# Mutations in a nanobody against a DUF2480 family protein

The target was a DUF2480 family protein from Chlorobiales, possibly a single domain of the full protein, and the binder was a 126-residue nanobody. Every structure and outcome here was computed, and none has been tested by experiment.

Target sequence: MDNKALMEFDIQDFLWNGILKESVFREKLEAHNWSQYDGRKVIVKGCGSTPIPTWAYMIVTGYLVQHADKVMYGEACAAVPIFRRAKDTIAADPAENTL

Starting nanobody, numbered sequentially rather than by an antibody scheme: QVQLVESGGGLVQAGDSLRLSCAASGRISDLNAVAWFRQAPGKEREFVAAINLETNTKYYADSVRGRFTISKDNAKNTVNLRMNSLKSEDTAIYYCAATLKRGYRPPDEEENIDYWGQGTQVTVSS

Predicted starting complex, target first:
């Protein structure tokens, strides 16, 4: 059983001068190395000083589901599952065993 | 060649916070990621947290997520591990570790680690 660490994708890291500028955000996402998420569990978070609109989460999720095995939203201790790739489940992922 | 030096370990009480630092020197531009591992007495060394130095992507073991925070300080060439809500089971020697830029080398796998520090003891009493 592969007990890989949870990866965080923090939308706050993709701001321009503390604000979410759509053109810069999209440019940064296009340049991002998405293959690092291949076969991984990823939590998408965006809580911080800048409010993150729903569309930003949707765009990020669209990229992640092409690579990650599991995508979640929120904070690590209270994550909400969004996506799980269909395969035999490794029961050793205790945070999201109930999908 | 890269040298890693940990600092900030010590004895604390359960519920306390502690901040570990890992100072990197040498050819640090060759590094891909910095990680923290820990080894409790009689146990195998286990992954704790890591940060990719280029993308700022962070990795956490399930046992520490929500309590520990990894960050980097580019000005000081340090990677810090803030440990909150410490428990007795967090007692261990904490090692700083680093991976080189050599293809896909996930930092949460011990076999991918190219450099290790000497470790710093963290002891959490009840």
């Amino acid at each position: 059983m592969d007990n890989k660490a949870l990866m965080e994708f923090d939308i706050q890291d993709f701001l321009w001068n503390g604000i979410l500028k759509e053109s810069v955000f999209r440019e940064k996402l296009e340049a991002h190395n998405w293959s690092q998420y291949d076969g991984r569990k990823v939590i998408v978070k965006g809580c911080g000083s800048t409010p993150i609109p729903t569309w930003a989460y949707m765009i990020v999720t669209g990229y992640l589901v092409q690579h990650a095995d599991k995508v979640m939203y929120g904070e690590a201790c209270a994550a909400v599952p969004i996506f799980r790739r269909a395969k035999d489940t490794i029961a050793a992922d205790p945070a999201e065993n109930t999908l | 060649q890269v040298q890693l030096v940990e600092s900030g370990g010590g004895l604390v009480q359960a519920g306390d916070s502690l901040r570990l630092s890992c100072a990197a020197s040498g050819r640090i531009s060759d590094l891909n990621a910095v990680a923290w591992f820990r080894q409790a007495p009689g146990k195998e060394r286990e992954f704790v947290a890591a940060i990719n130095l280029e993308t700022n992507t962070k990795y956490y073991a399930d046992s520490v997520r929500g309590r520990f925070t990894i960050s980097k300080d580019n000005a000081k060439n340090t990677v810090n591990l803030r440990m909150n809500s410490l428990k007795s089971e967090d007692t261990a020697i904490y090692y700083c570790a680093a991976t080189l830029k050599r293809g896909y080398r996930p930092p949460d796998e011990e076999e991918n680690i190219d450099y290790w520090g000497q470790g710093t003891q963290v002891t959490v009493s009840s």

The site centred on a target strand running from Leu6 to Phe9. Around it lay the helical residues Asp13, Phe14, Gln36 and Tyr37 and the loop residues Ala5, His32, Arg40 and Ala76.

At the start, the nanobody's Lys58 and Tyr60 formed backbone hydrogen bonds with the target's Glu8 and Leu6. CDR2 also reached the target's Asp13, His32 and Gln36, while CDR3 met Ala5, Gln36 and Arg40. Each step made a mutation in the parent sequence, meaning the best design up to that point, and was judged against it.

## Step 1: Y59N

Y59N, in CDR2, came out behind in the prediction. The binder's Tyr59 had rested against the target's Ala5 and Met7, whereas the asparagine variant could not be placed reliably. A small polar amide was probably a poor cover for these nonpolar side chains.

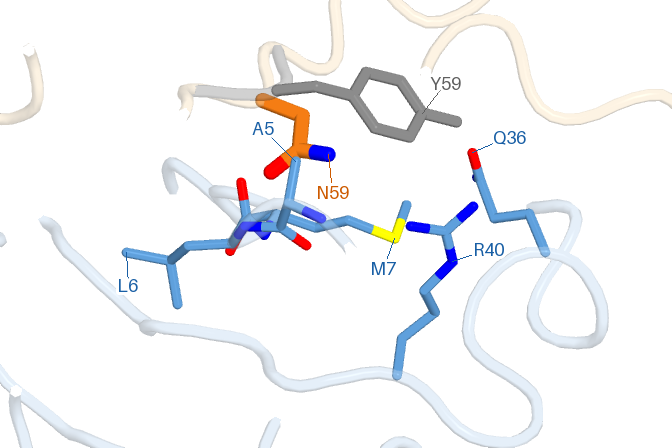
Y59N overlaid on the parent's pose, with the old side chain in gray, the new one in orange and target residues, including Ala5 and Met7, in blue. Dashes in these pictures mark polar contacts in a single prediction; the text goes by what most predictions agree on, which may be fewer bonds.

## Step 2: P106L

With P106L, in CDR3, the modelled interaction got weaker. The binder's Pro106 had only grazed the target's Arg40, and leucine left the binding pose uncertain. Such a marginal contact explained little, so proline may have mattered for the shape of the loop.

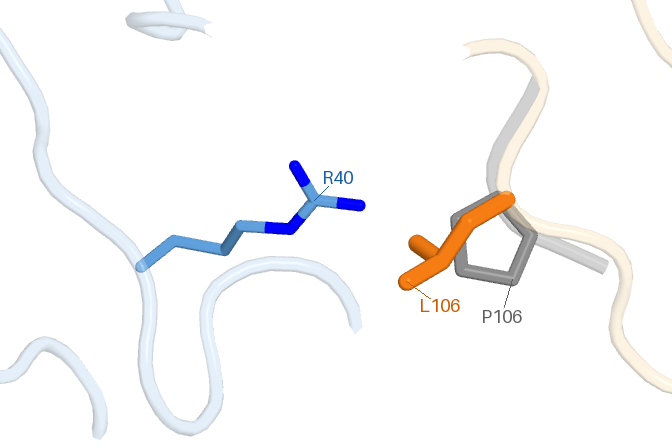
P106L superimposed on the parent's pose, beside the target's Arg40.

## Step 3: P106I

P106I also fell behind in the prediction. Isoleucine gave no dependable pose, where proline had sat at the fringe of the target's Arg40. Neither aliphatic replacement restricts the backbone as proline's ring does, which again suggested a structural role.

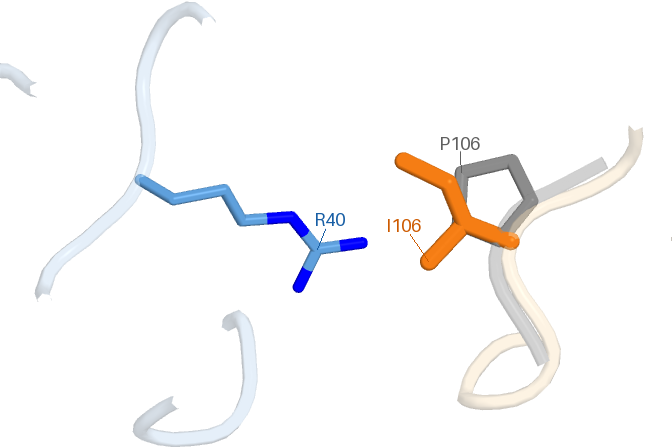
P106I laid onto the parent's pose, with the target's Arg40.

## Step 4: Y59F

Y59F strengthened the modelled interaction and was carried forward. The binder's Phe59 lay against the target's Ala5 and Met7, just as tyrosine had. The contacts did not explain the gain, though a ring without a hydroxyl may have suited this nonpolar patch better.

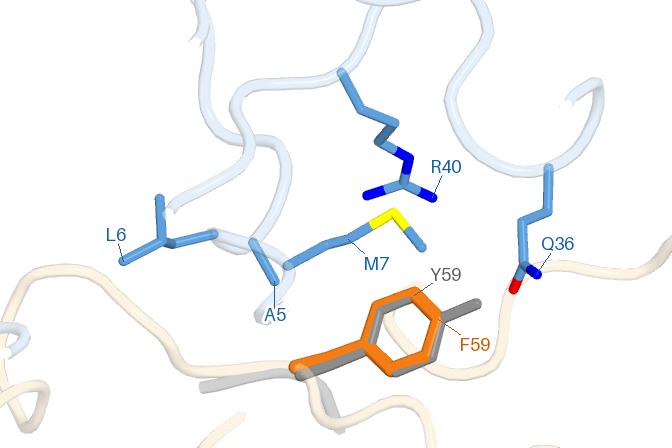
Y59F near the target's Ala5, Leu6 and Met7.

## Step 5: T57F

T57F, in CDR2, came out far behind in the prediction. In this parent sequence, Thr57 only brushed the target's Met7, Glu8, Gln36 and Tyr37, and phenylalanine yielded no trustworthy pose. The space between those residues was probably too tight for a rigid ring.

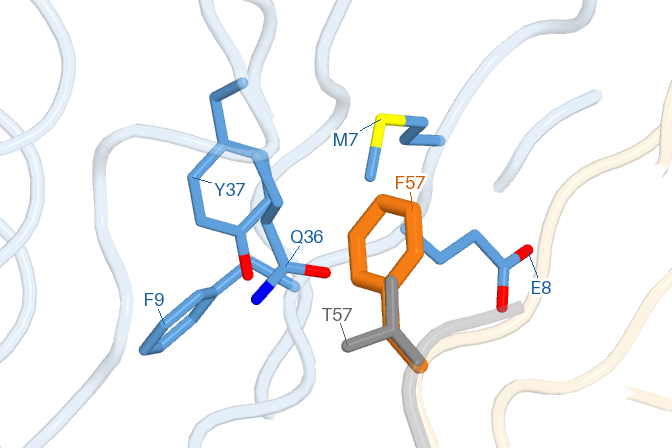
T57F overlaid on the parent's pose, among the target's Met7, Glu8, Phe9, Gln36 and Tyr37.

## Step 6: Y104W

The prediction put Y104W, in CDR3, ahead, and it joined Y59F in the parent sequence. Tryptophan stayed against the target's Gln36 but gave up tyrosine's hydrogen bond to that residue's backbone. Meanwhile, the binder's Thr57 settled against the target's Gln36 and Tyr37 and hydrogen-bonded to Tyr37. The benefit may therefore have come indirectly, through the seating of CDR2.

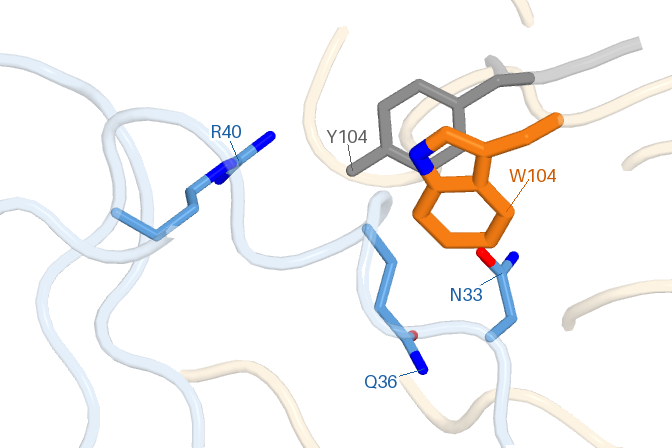
Y104W beside the target's Asn33, Gln36 and Arg40.

## Step 7: F59L

F59L weakened the modelled interaction. Leucine still touched the target's Met7 but no longer covered Ala5, and the binder's Asn56 lost its packing against the target's Asp13. Nonpolar character alone was apparently not enough without the breadth of a ring.

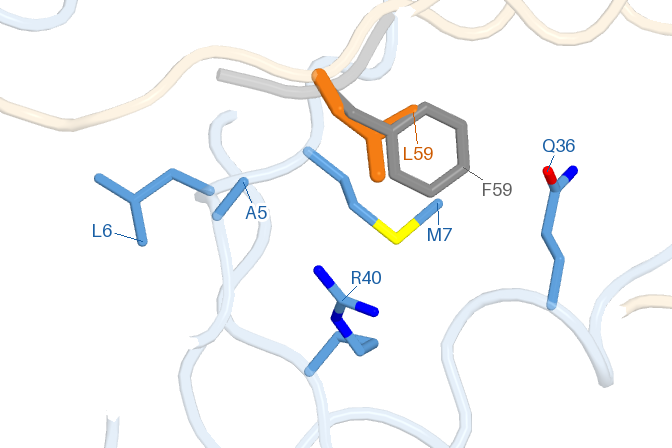
F59L with the target's Ala5, Leu6 and Met7.

## Step 8: N56Q

After N56Q, in CDR2, the modelled interaction was much weaker. The binder's Asn56 had both hydrogen-bonded to and nestled against the target's Asp13, which glutamine hardly reached. The longer, more flexible side chain seemed unable to hold that close fit.

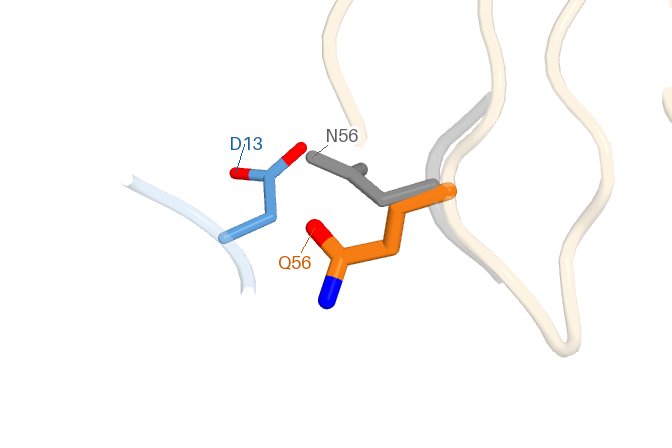
N56Q next to the target's Asp13.

## Step 9: D108E

D108E, in CDR3, landed far behind in the prediction. Like aspartate, glutamate lay against the target's Ala5, hydrogen-bonded to its backbone and formed a salt bridge with Arg40. However, the binder's Thr57 lost its hydrogen bonds to the target's Gln36 and Tyr37, along with its packing against Tyr37. Accommodating the extra methylene may have shifted the nanobody at CDR2's expense.

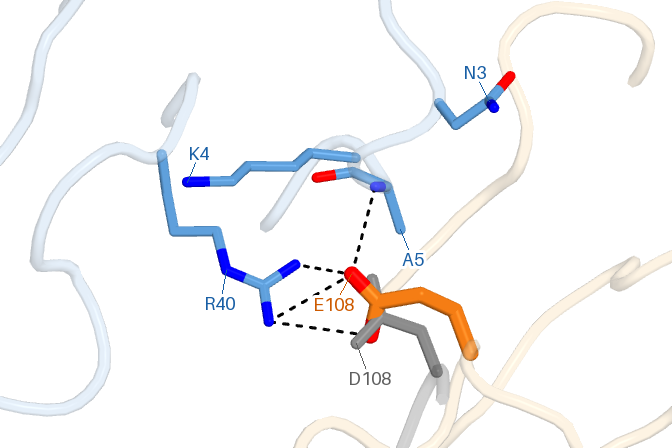
D108E among the target's Asn3, Lys4, Ala5 and Arg40.

## Step 10: D108P

D108P made the modelled interaction far weaker. The variant had no well-defined pose, and proline could supply neither aspartate's side-chain hydrogen bonding near the target's Ala5 nor its charge opposite Arg40. Its ring may also have distorted the loop.

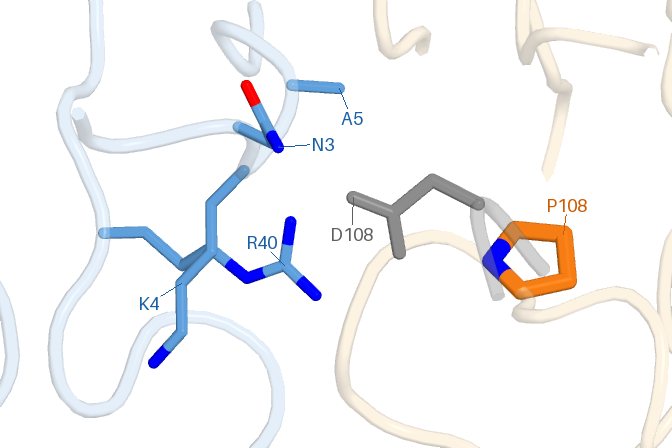
D108P superimposed on the parent's pose, near the target's Lys4, Ala5 and Arg40.

## Step 11: T57Y

The prediction placed T57Y far behind. The binder's Thr57 had been fitted against the target's Gln36 and Tyr37, with hydrogen bonds to both, while tyrosine left the complex without a reliable arrangement. Keeping a hydroxyl did not help, and as with phenylalanine, ring bulk was the likely obstacle.

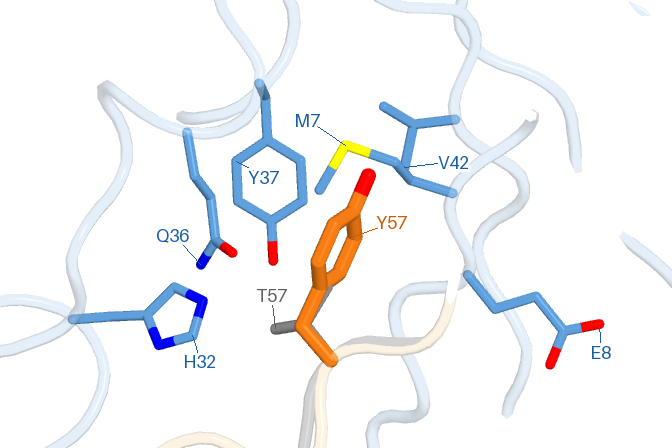
T57Y laid onto the parent's pose, with target residues including His32, Gln36 and Tyr37.

## Step 12: T57I

T57I came out far ahead in the prediction and was added to the parent sequence. Threonine's contacts with the target's Gln36 and Tyr37 gave way to isoleucine's packing against Phe9, Phe14 and His32. Isoleucine keeps threonine's branched shape but is nonpolar and a little longer. It apparently reached an aromatic pocket without the crowding of a ring, and this outweighed the lost hydrogen bonds.

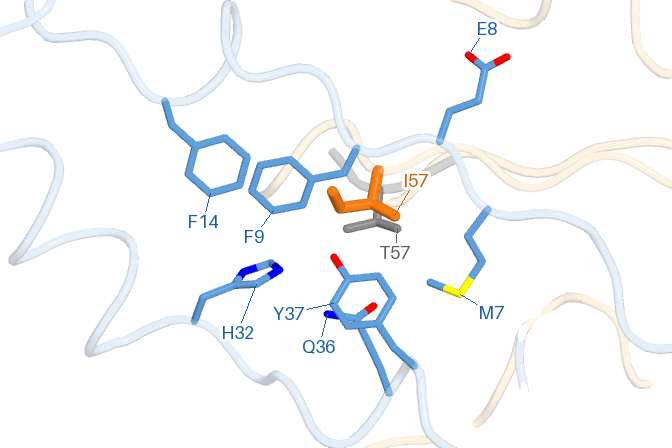
T57I among target residues including Phe9, Phe14, His32, Gln36 and Tyr37.

## Step 13: D108G

With D108G, the modelled interaction weakened sharply. Glycine removed the side chain that had engaged the target's Ala5 and Arg40, and no convincing pose emerged. Taken with glutamate and proline, this suggested that the position needed both a carboxylate and aspartate's short reach.

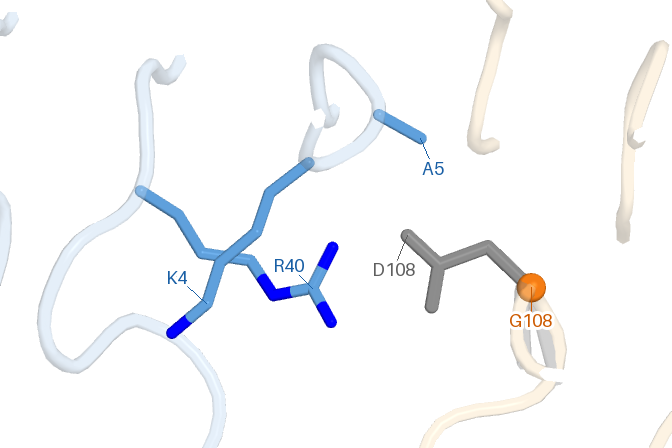
D108G overlaid on the parent's pose, beside the target's Lys4, Ala5 and Arg40.

## Step 14: W104D

W104D came out about level in the prediction, and the parent sequence kept tryptophan. The binder's Trp104 had leaned on the target's Gln36, whereas aspartate made no lasting contact with the target. That packing thus seemed dispensable, at least once the binder carried Ile57.

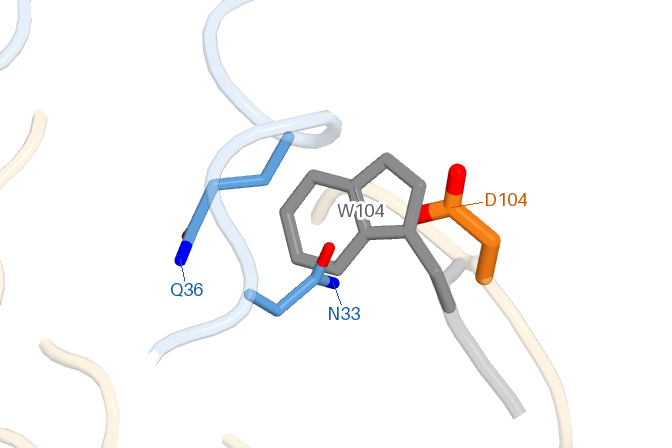
W104D near the target's Asn33 and Gln36.

## Step 15: T55A

T55A, in CDR2, left the modelled interaction much weaker. The binder's Thr55 had sat against the target's His32, but alanine only skimmed His32 and Asp13. Because the binder's Ile57 also met His32, threonine may have helped close off the same pocket.

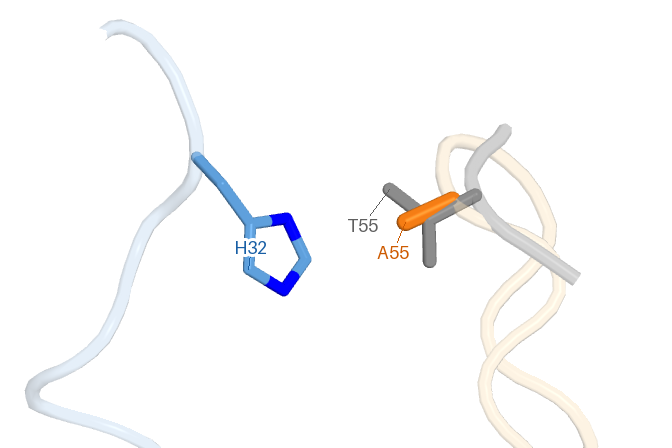
T55A beside the target's His32.

## Step 16: N56H

The modelled interaction was essentially unchanged by N56H, so asparagine stayed. Histidine kept the packing against the target's Asp13 but not the hydrogen bond, and the binder's Lys58 gained a salt bridge with Asp13. That bridge may have compensated, or close contact, which glutamine had lost, may have mattered more than the hydrogen bond.

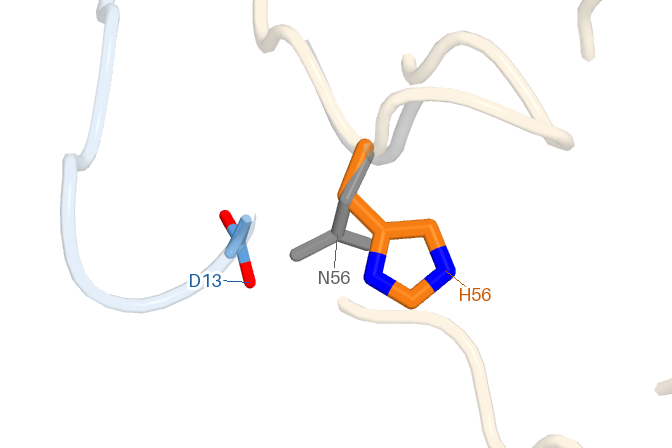
N56H with the target's Asp13.

## Step 17: K58V

K58V, in CDR2, dropped far behind in the prediction and was not kept. Valine preserved lysine's backbone hydrogen bond with the target's Glu8 and even added packing against that residue, so the contacts did not account for the loss. One possibility was that lysine's positive charge had been useful near the target's acidic Glu8 and Asp13.

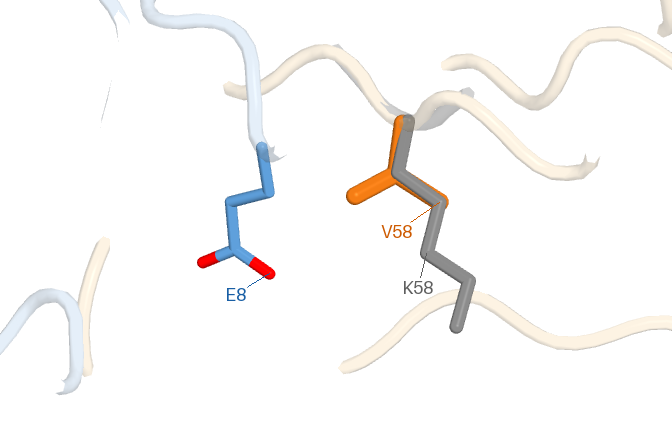
K58V next to the target's Glu8.

## The resulting design: T57I/Y59F/Y104W

The best design overall carried T57I/Y59F/Y104W. It came out far ahead of the starting nanobody in the prediction, and its interface was modelled with confidence.

Final sequence: QVQLVESGGGLVQAGDSLRLSCAASGRISDLNAVAWFRQAPGKEREFVAAINLETNIKFYADSVRGRFTISKDNAKNTVNLRMNSLKSEDTAIYYCAATLKRGWRPPDEEENIDYWGQGTQVTVSS

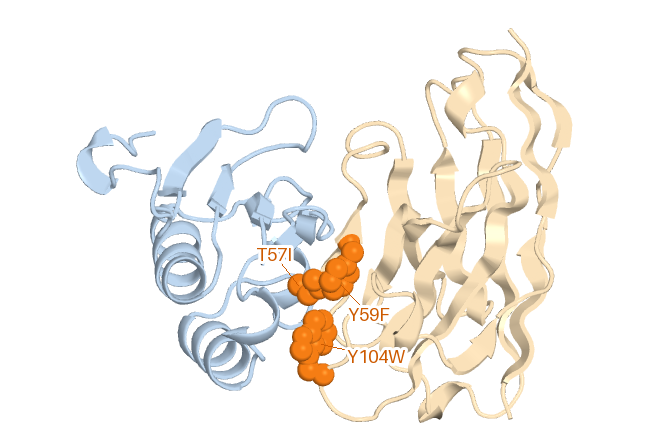
The whole final complex, with the target in pale blue, the binder in pale orange and the side chains changed by T57I/Y59F/Y104W as orange spheres.

## What the target wants from a binder

The predictions favored an interface built around CDR2, with binder positions 58 and 60 pairing backbone to backbone with the target's strand. The largest gain came from a branched, nonpolar isoleucine at 57, against the target's Phe9, Phe14 and His32. At 59, phenylalanine best covered the target's Ala5 and Met7. They also favored threonine at 55 against the target's His32, asparagine or histidine at 56 against Asp13, and lysine over valine at 58.

In CDR3, the predictions favored aspartate at 108, facing the target's Ala5 and Arg40, and proline at 106. Position 104 looked more tolerant, since tryptophan improved on tyrosine but aspartate later did about as well. The binder's framework also made contacts, though no step tested them: Phe47 met the target's Ala5, Asp62 formed a salt bridge with Lys41, and Arg65 lay against Leu6 and Ala76, close to the like charge of Lys41.

The predictions argued against aromatic rings at binder position 57, smaller nonaromatic side chains at 59, trimming Thr55 to alanine, and replacing Pro106 or Asp108. Even lengthening a side chain by one methylene, at 56 or 108, greatly weakened the modelled interaction, so fit appeared to count for as much as chemical class.